Biochemist: Which surface of the target does this nanobody cover? The target is the apoptosis-stimulating of p53 protein 2-like RA domain-containing protein, and each chain is numbered sequentially, without an antibody scheme.

The target sequence: MLNFDCRSMILTVYLSDGEQALTEVPITPETSCRDVVEFCKEPGESGCHLAEVWRGNERAIPFEHMMYEHLQKWGPRKQEVKFFLRHEDSPTESSDQGGCNSNPFAVCN

The starting nanobody: QGQLVESGGGLVQPGGSLRLSCADAGDNFSRYVMAWYRQAPGKERELVARIANEKFIDFADFVKGRFTISRDNAKSTLYLQMNSLKPEDTAMYYCARAPRKSFLEEAFGYWGQGTRVTVSA

The predicted pose of the binder on its target:
Amino acid sequence: MLNFDCRSMILTVYLSDGEQALTEVPITPETSCRDVVEFCKEPGESGCHLAEVWRGNERAIPFEHMMYEHLQKWGPRKQEVKFFLRHEDSPTESSDQGGCNSNPFAVCN
Amino acid sequence: QGQLVESGGGLVQPGGSLRLSCADAGDNFSRYVMAWYRQAPGKERELVARIANEKFIDFADFVKGRFTISRDNAKSTLYLQMNSLKPEDTAMYYCARAPRKSFLEEAFGYWGQGTRVTVSA
Repeated sequence: MLNFDCRSMILTVYLSDGEQALTEVPITPETSCRDVVEFCKEPGESGCHLAEVWRGNERAIPFEHMMYEHLQKWGPRKQEVKFFLRHEDSPTESSDQGGCNSNPFAVCN
Repeated sequence: QGQLVESGGGLVQPGGSLRLSCADAGDNFSRYVMAWYRQAPGKERELVARIANEKFIDFADFVKGRFTISRDNAKSTLYLQMNSLKPEDTAMYYCARAPRKSFLEEAFGYWGQGTRVTVSA
């Protein structure tokens, strides 16, 4: 049995830019980005989203993405990615995509 | 000052069922992660199950599908449905709560007084 632990992953989500406050979230194949946001935020907070930062480039993760698969798509580079809970003013996936084709965060199959 | 009050324990034969309840008299029940722990005489307290919401539930390995955990935020109540009970499930069962950032910690910091479950022929 070569791969014994494929049932879940632990995602570290930083709650501030200082990276002093964090939450560890268990991720299964059925865990959506929205589930992660709801897990990390305080009840009653609004305007929260999950962001990923790779080499200084920040990108909001769409709420409907399944996080297990999303993390697998990063592959070996997921160790270089940090995840943050952000509040308001996030560029949404469809709000303004001008020039995004050069974005190294473009997730491909 | 919010208190956790467990109920529903009792004496049951092997193979039987019990439903434990935990009422949280405090405010902001929905903000907490809730858990059931148990402690048999002479043993250390151990996690049975924990729940943040229906999407974030974790069971100890010894449960093996026999128990179900749920919560009703409108009633500020946590539940543990225990089926197929075995003599080794005999213990005091405690309700516990913690902030969500503490979901994966080994022990929660706030506990109820416990309810006794005895499984014997």

Structural biologist: It covers a patch where strands meet a helix and nearby loops, with hydrophobic and acidic side chains close together. All the structures and binding outcomes here are computed predictions, not measurements.

Biochemist: Each design edits the parent, meaning the best so far. Should F103V with L104N be considered a gain-of-binding variant?

Structural biologist: In the binder's CDR3, Phe103 rests on target Pro26 and Phe39, spanning strand and helix, while Leu104 lies against target Ile10, Glu24 and Pro26. No, the predicted loss is large, with no reliable pose. Both edits reduce hydrophobic surface, but their effects can't be separated here.

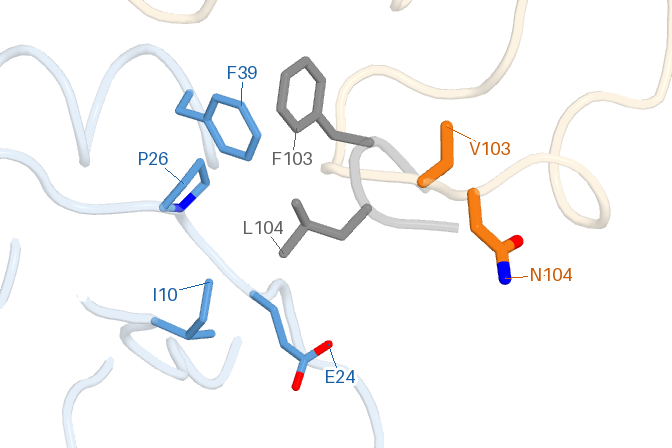
F103V and L104N laid onto the parent's pose, with old side chains gray, new ones orange, and target Ile10, Glu24, Pro26 and Phe39 blue. Only one of the repeated predictions is pictured each time, with dashes for its possible hydrogen bonds; the text goes by what most predictions agree on, which may be fewer bonds.

Biochemist: What is the impact of F103A alone on binding strength?

Structural biologist: This removes the ring lying on target Pro26 and Phe39. Predicted binding strength decreases sharply, and the binder has no convincing placement. A methyl group presumably can't cover those two hydrophobic rings.

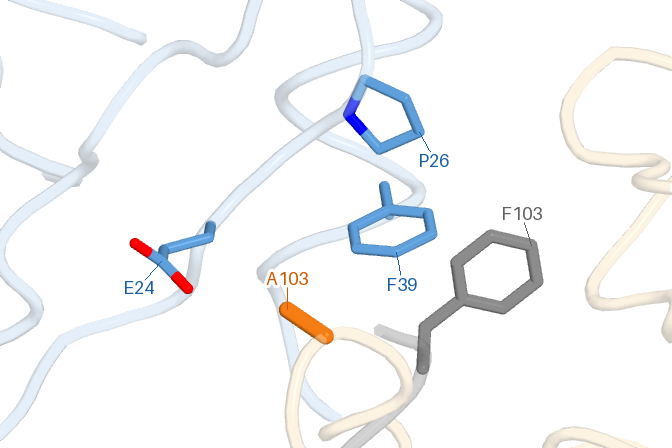
F103A laid onto the parent's pose, beside target Glu24, Pro26 and Phe39.

Biochemist: If N53S with F103W were built, would it beat the parent?

Structural biologist: Binder Asn53, in CDR2, has no lasting target contact, while Phe103 meets target Pro26 and Phe39. Probably not; it is predicted to fall far short. No trustworthy pose emerges, so the contacts can't explain the loss or assign it to either edit.

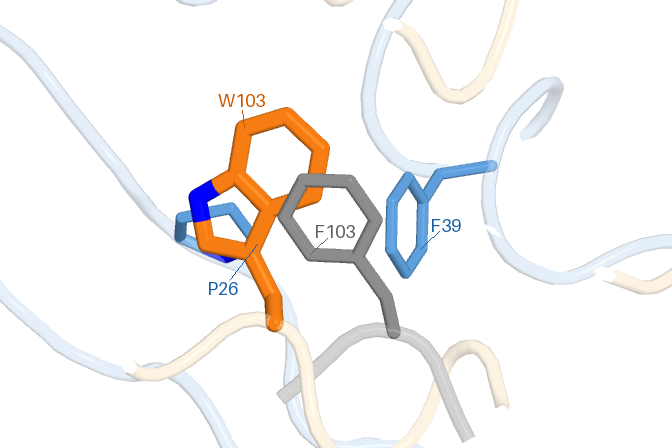
F103W beside target Pro26 and Phe39.

Biochemist: How would you characterise the effect of L104N by itself?

Structural biologist: The binder's leucine touches Ile10, Glu24 and Pro26 on the target's strands. The edit is very unfavourable in the prediction, leaving the pose uncertain. Asparagine is similar in size, but its polar amide is probably costly to bury there.

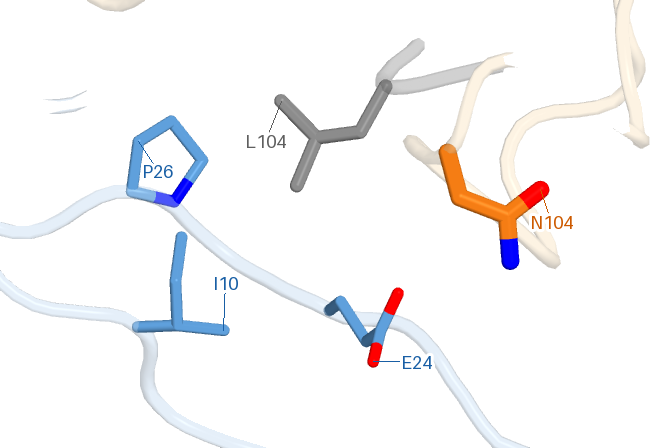
L104N beside target Ile10, Glu24 and Pro26.

Biochemist: Would L104S bind any differently from the parent?

Structural biologist: It replaces the same leucine on those strands. Yes, it is expected to bind much more weakly, again without a dependable pose. Two polar replacements faring badly suggest that this spot needs hydrophobic packing.

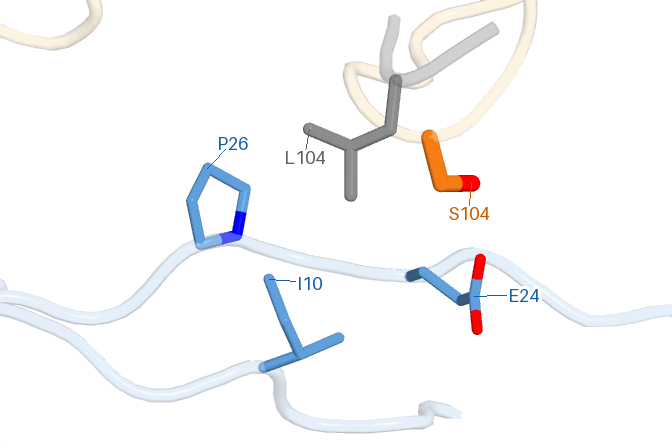
L104S laid onto the parent's pose, beside target Ile10, Glu24 and Pro26.

Biochemist: Would A52Q with P99A be a stronger or a weaker candidate?

Structural biologist: Binder Ala52, in CDR2, touches target Phe39, and Pro99, in CDR3, makes no steady contact. Much stronger, the prediction says, so this becomes the parent.

Gln52 still meets Phe39 and Ala99 has no regular partner, but the pose shifts. Binder Arg31 gains contact with target Glu42, binder Val33 with target Phe39, and binder Leu47 with target Leu2, while binder Leu104 leaves target Pro26. Glutamine may fill more space beside the helix, or losing proline may let CDR3 settle differently. Neither edit can take the credit alone.

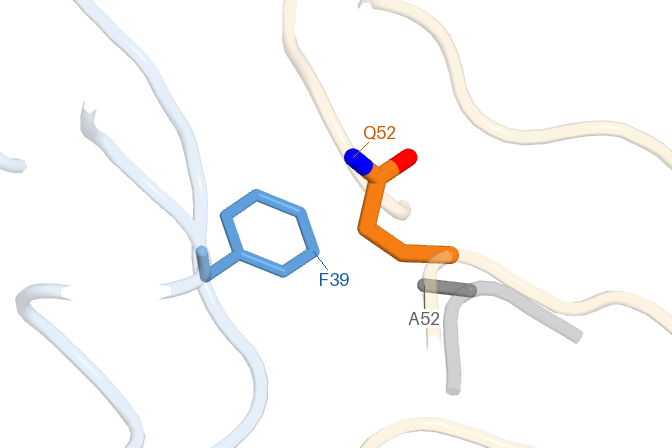
A52Q beside target Phe39.

Biochemist: Does K55E with F59H count as a gain of binding?

Structural biologist: In the binder's CDR2, Lys55 lies against Asp35 on the target helix, and Phe59 has no persistent contact. No, predicted binding drops steeply and no clear pose remains. Glutamate beside aspartate could be repulsive, though F59H may also contribute.

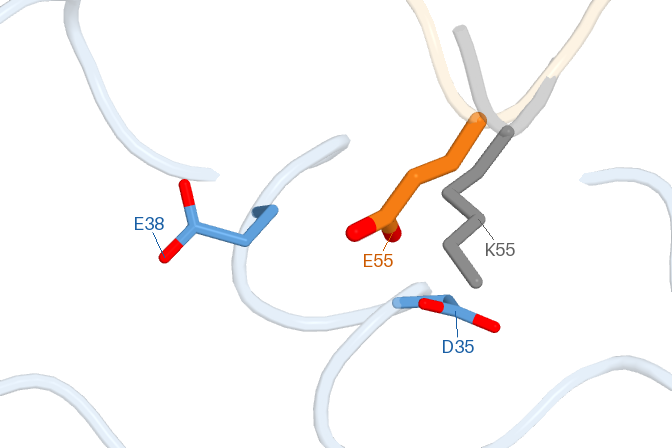
K55E laid onto the parent's pose, beside target Asp35 and Glu38.

Biochemist: What do R100K and S102F together do to binding strength?

Structural biologist: In this parent, both CDR3 residues engage target Glu24, Arg100 through a salt bridge and Ser102 through a hydrogen bond and packing. Computed binding strength decreases greatly, with no reliable placement. Lysine keeps the charge but changes its geometry, while phenylalanine lacks the hydroxyl and may crowd the strand. Either could be responsible.

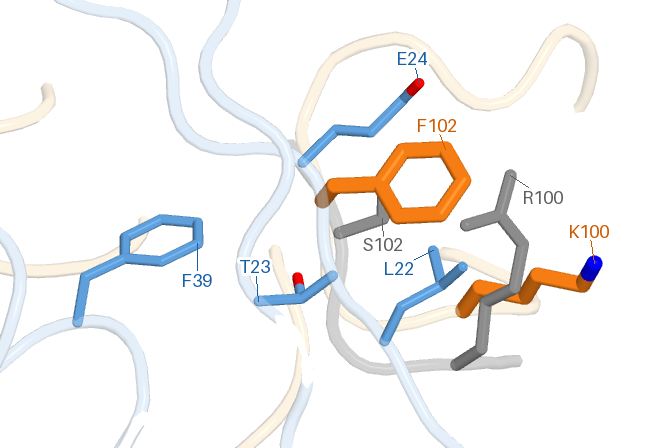
R100K and S102F beside target Leu22, Thr23, Glu24 and Phe39.

Biochemist: Would a design with just S102A beat the parent?

Structural biologist: This takes away the hydroxyl that bonds to target Glu24. Probably not; it is expected to fall well short, and its pose is unresolved. Since alanine adds no bulk, the lost hydrogen bond is the likely cause.

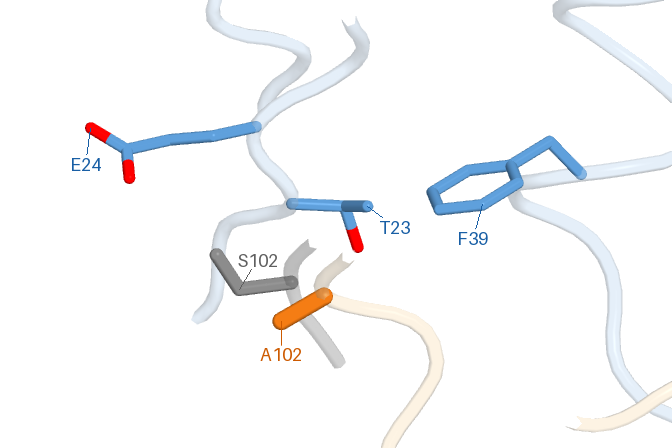
S102A beside target Thr23, Glu24 and Phe39.

Biochemist: What effect does F103W alone have on this parent?

Structural biologist: Binder Phe103 now touches target Phe4, Pro26 and Phe39, and its backbone hydrogen-bonds to that of target Glu24. The effect is favourable: predicted binding improves, and this becomes the parent.

Trp103 keeps the backbone bond and the contacts with Pro26 and Phe39, though not Phe4. Its larger ring may cover the patch better. The same edit fared badly alongside N53S in the starting design, so its value seems to depend on the surrounding sequence.

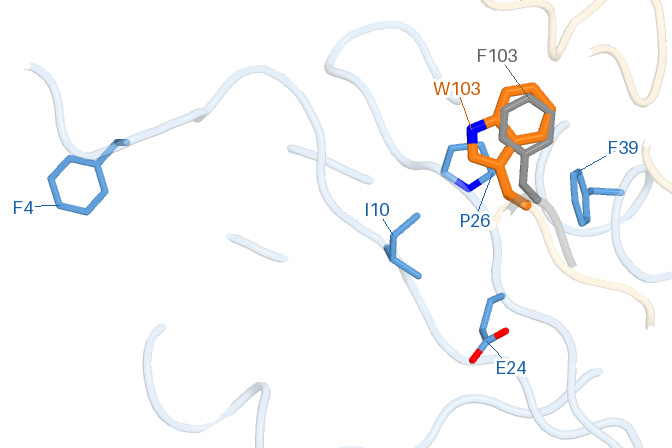
F103W beside target Phe4, Ile10, Glu24, Pro26 and Phe39.

Biochemist: Would N53D with S102G change how well it binds?

Structural biologist: Binder Asn53 has no stable partner, while Ser102 hydrogen-bonds to target Glu24. Yes, modelled binding is far weaker. Asp53 also lacks a partner, Gly102 makes a backbone hydrogen bond to target Thr23, and binder Lys55 gains a salt bridge with target Asp35. These apparently can't replace the hydroxyl, although the added negative charge may hurt too.

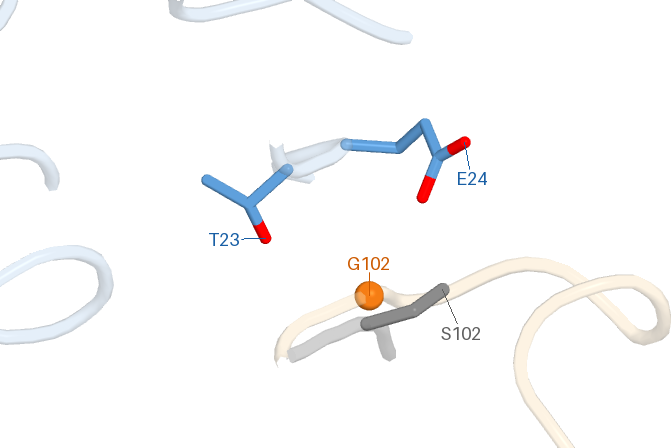
S102G beside target Thr23 and Glu24.

Biochemist: Is F56H a stronger or a weaker candidate?

Structural biologist: Phe56, in the binder's CDR2, nestles among target Val25, Pro26, Thr31, Asp35 and Phe39. Much weaker, by the prediction. His56 keeps Pro26, Asp35 and Phe39 but loses Val25 and Thr31. The smaller, more polar ring probably fills the space between strand and helix poorly.

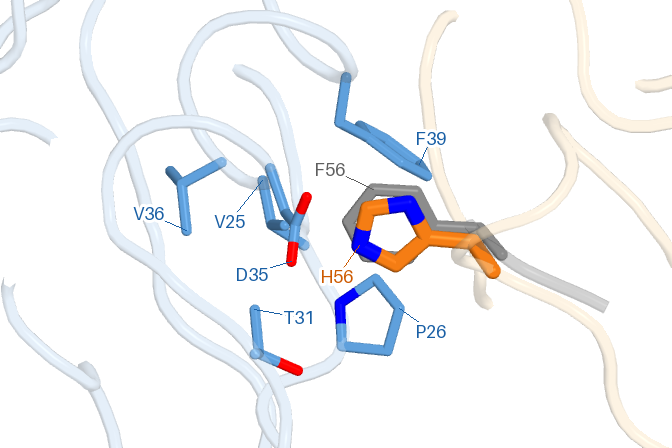
F56H among target Val25, Pro26, Thr31, Asp35, Val36 and Phe39.

Biochemist: Should R31Y with F56M be considered a gain?

Structural biologist: Binder Arg31, in CDR1, lies against the target loop at Glu42 and Pro43, forming a salt bridge with Glu42. Phe56 sits between strand and helix. No, a large loss is predicted.

Tyr31 keeps the packing without the salt bridge, and Met56 reaches only target Asp35 and Phe39. Elsewhere, binder Lys101 loses target Cys40 and the Lys41 backbone, and binder Asp61 approaches the like-charged target Asp5. Binder Lys55 gains a salt bridge with target Asp35, and binder Phe59 touches target Met1, apparently without compensating. Either edit could drive the loss.

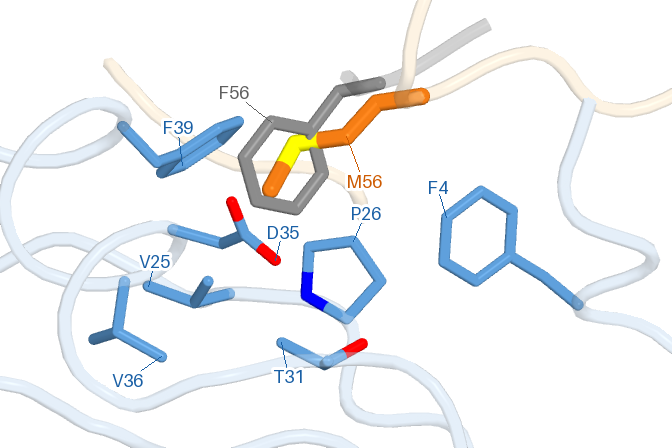
F56M with target residues including Val25, Pro26, Thr31, Asp35 and Phe39.

Biochemist: What is the impact of R100I with K101R?

Structural biologist: Binder Arg100 pairs with target Glu24, while Lys101 touches target Thr23 and Cys40 and hydrogen-bonds to the Lys41 backbone. Predicted binding strength decreases.

Ile100 has no steady contact. Arg101 keeps Thr23, bonds to the backbones of target Glu24, Cys40 and Lys41, and forms a salt bridge with Glu42. Binder Lys55 also pairs with target Asp35, but binder Val33 loses target Phe39. Losing the Glu24 salt bridge may outweigh the new contacts, though the edits aren't separated.

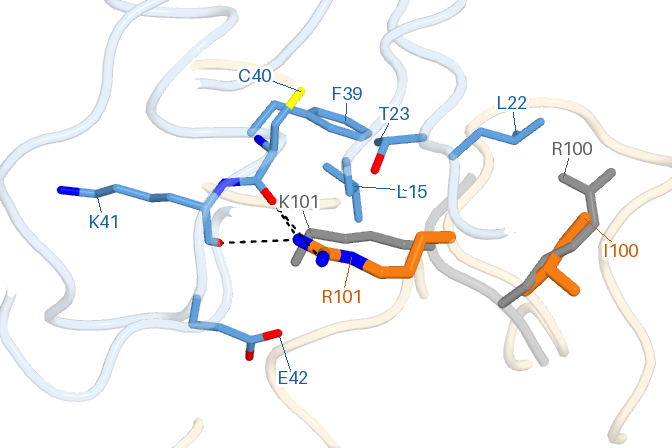
R100I and K101R with target residues including Thr23, Phe39, Cys40, Lys41 and Glu42.

Biochemist: Would R31K bind any differently from the parent?

Structural biologist: The binder's arginine lies on target Glu42 and Pro43, pairing with the glutamate. No, predicted binding is essentially the same, and the parent stays. Lysine preserves both packing and salt bridge, so either long, positive side chain seems adequate.

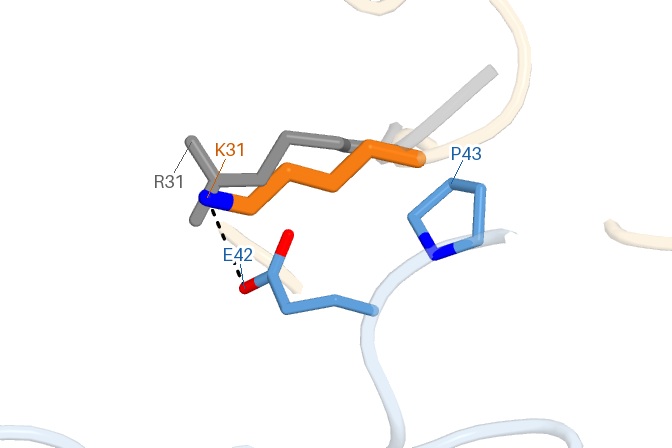
R31K beside target Glu42 and Pro43.

Biochemist: Would Q52Y with N53S make a stronger or a weaker candidate?

Structural biologist: Binder Gln52 rests on target Phe39, and Asn53 has no consistent contact. Stronger, it seems from the prediction, and both edits are carried forward. Tyr52 meets Phe39, while Ser53 has no steady partner. Ring-against-ring packing is a plausible reason, though this pair alone can't establish it.

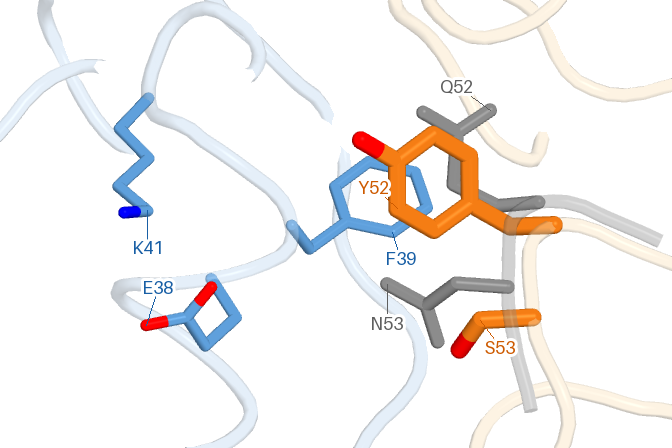
Q52Y and N53S beside target Glu38, Phe39 and Lys41.

Biochemist: Is S53N, which restores the asparagine, a gain-of-binding edit?

Structural biologist: Binder Ser53 has no lasting contact to lose. No, the edit is predicted to be neutral, so the parent keeps serine. Asparagine makes no steady contact either, which points to Tyr52 as the source of the preceding gain.

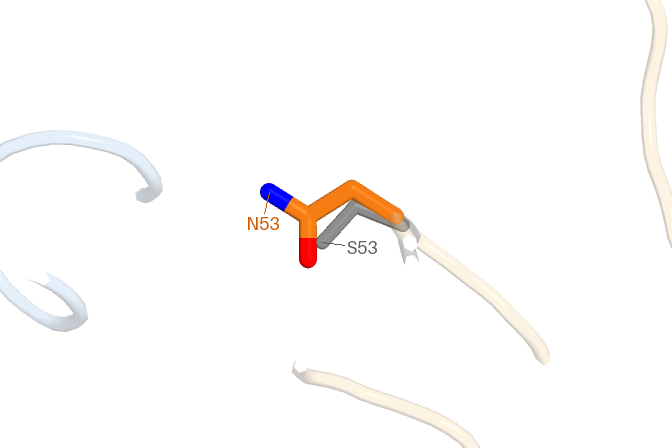
S53N, with no target residue near enough to be drawn.

Biochemist: Which design is best overall?

Structural biologist: The one carrying A52Y, N53S, P99A and F103W. It is predicted to bind far better than the start, with a confidently modelled interface.

Its sequence: QGQLVESGGGLVQPGGSLRLSCADAGDNFSRYVMAWYRQAPGKERELVARIYSEKFIDFADFVKGRFTISRDNAKSTLYLQMNSLKPEDTAMYYCARAARKSWLEEAFGYWGQGTRVTVSA

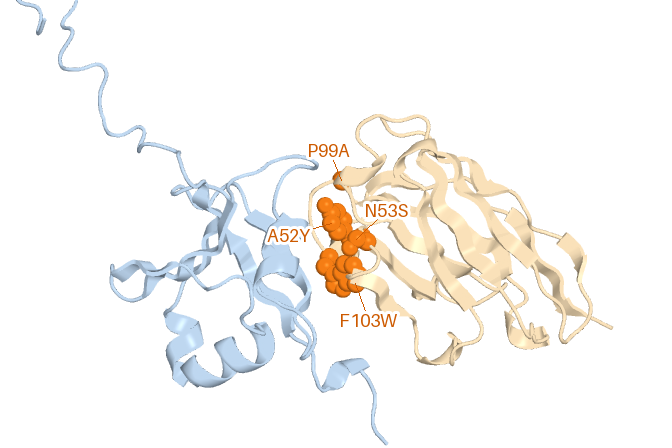
The whole final complex, with the target pale blue, the binder pale orange and side chains that differ from the start as orange spheres.

Biochemist: So what does this target want from a binder?

Structural biologist: The predictions favour aromatic cover around target Pro26 and Phe39. Binder Phe56 and Trp103 touch both, with Tyr52 and Val33 joining them on Phe39, and hydrophobic Leu104 extends the cover to target Ile10.

Around that core, they favour specific polar partners. Target Glu24 takes a salt bridge from binder Arg100, a hydrogen bond from Ser102 and a backbone bond from Trp103. Binder Lys101 bonds to the target backbone at the helix end, and either arginine or lysine at binder position 31 suits target Glu42. Binder position 53 accepts serine or asparagine in the final setting, while Ala99 is never assessed alone.

They disfavour shrinking binder residue 56 or 103, making 104 polar, or removing the hydroxyl at 102. Less certainly, since the evidence comes from paired edits, they also argue against replacing Arg100 or putting an acidic side chain at 55, next to target Asp35.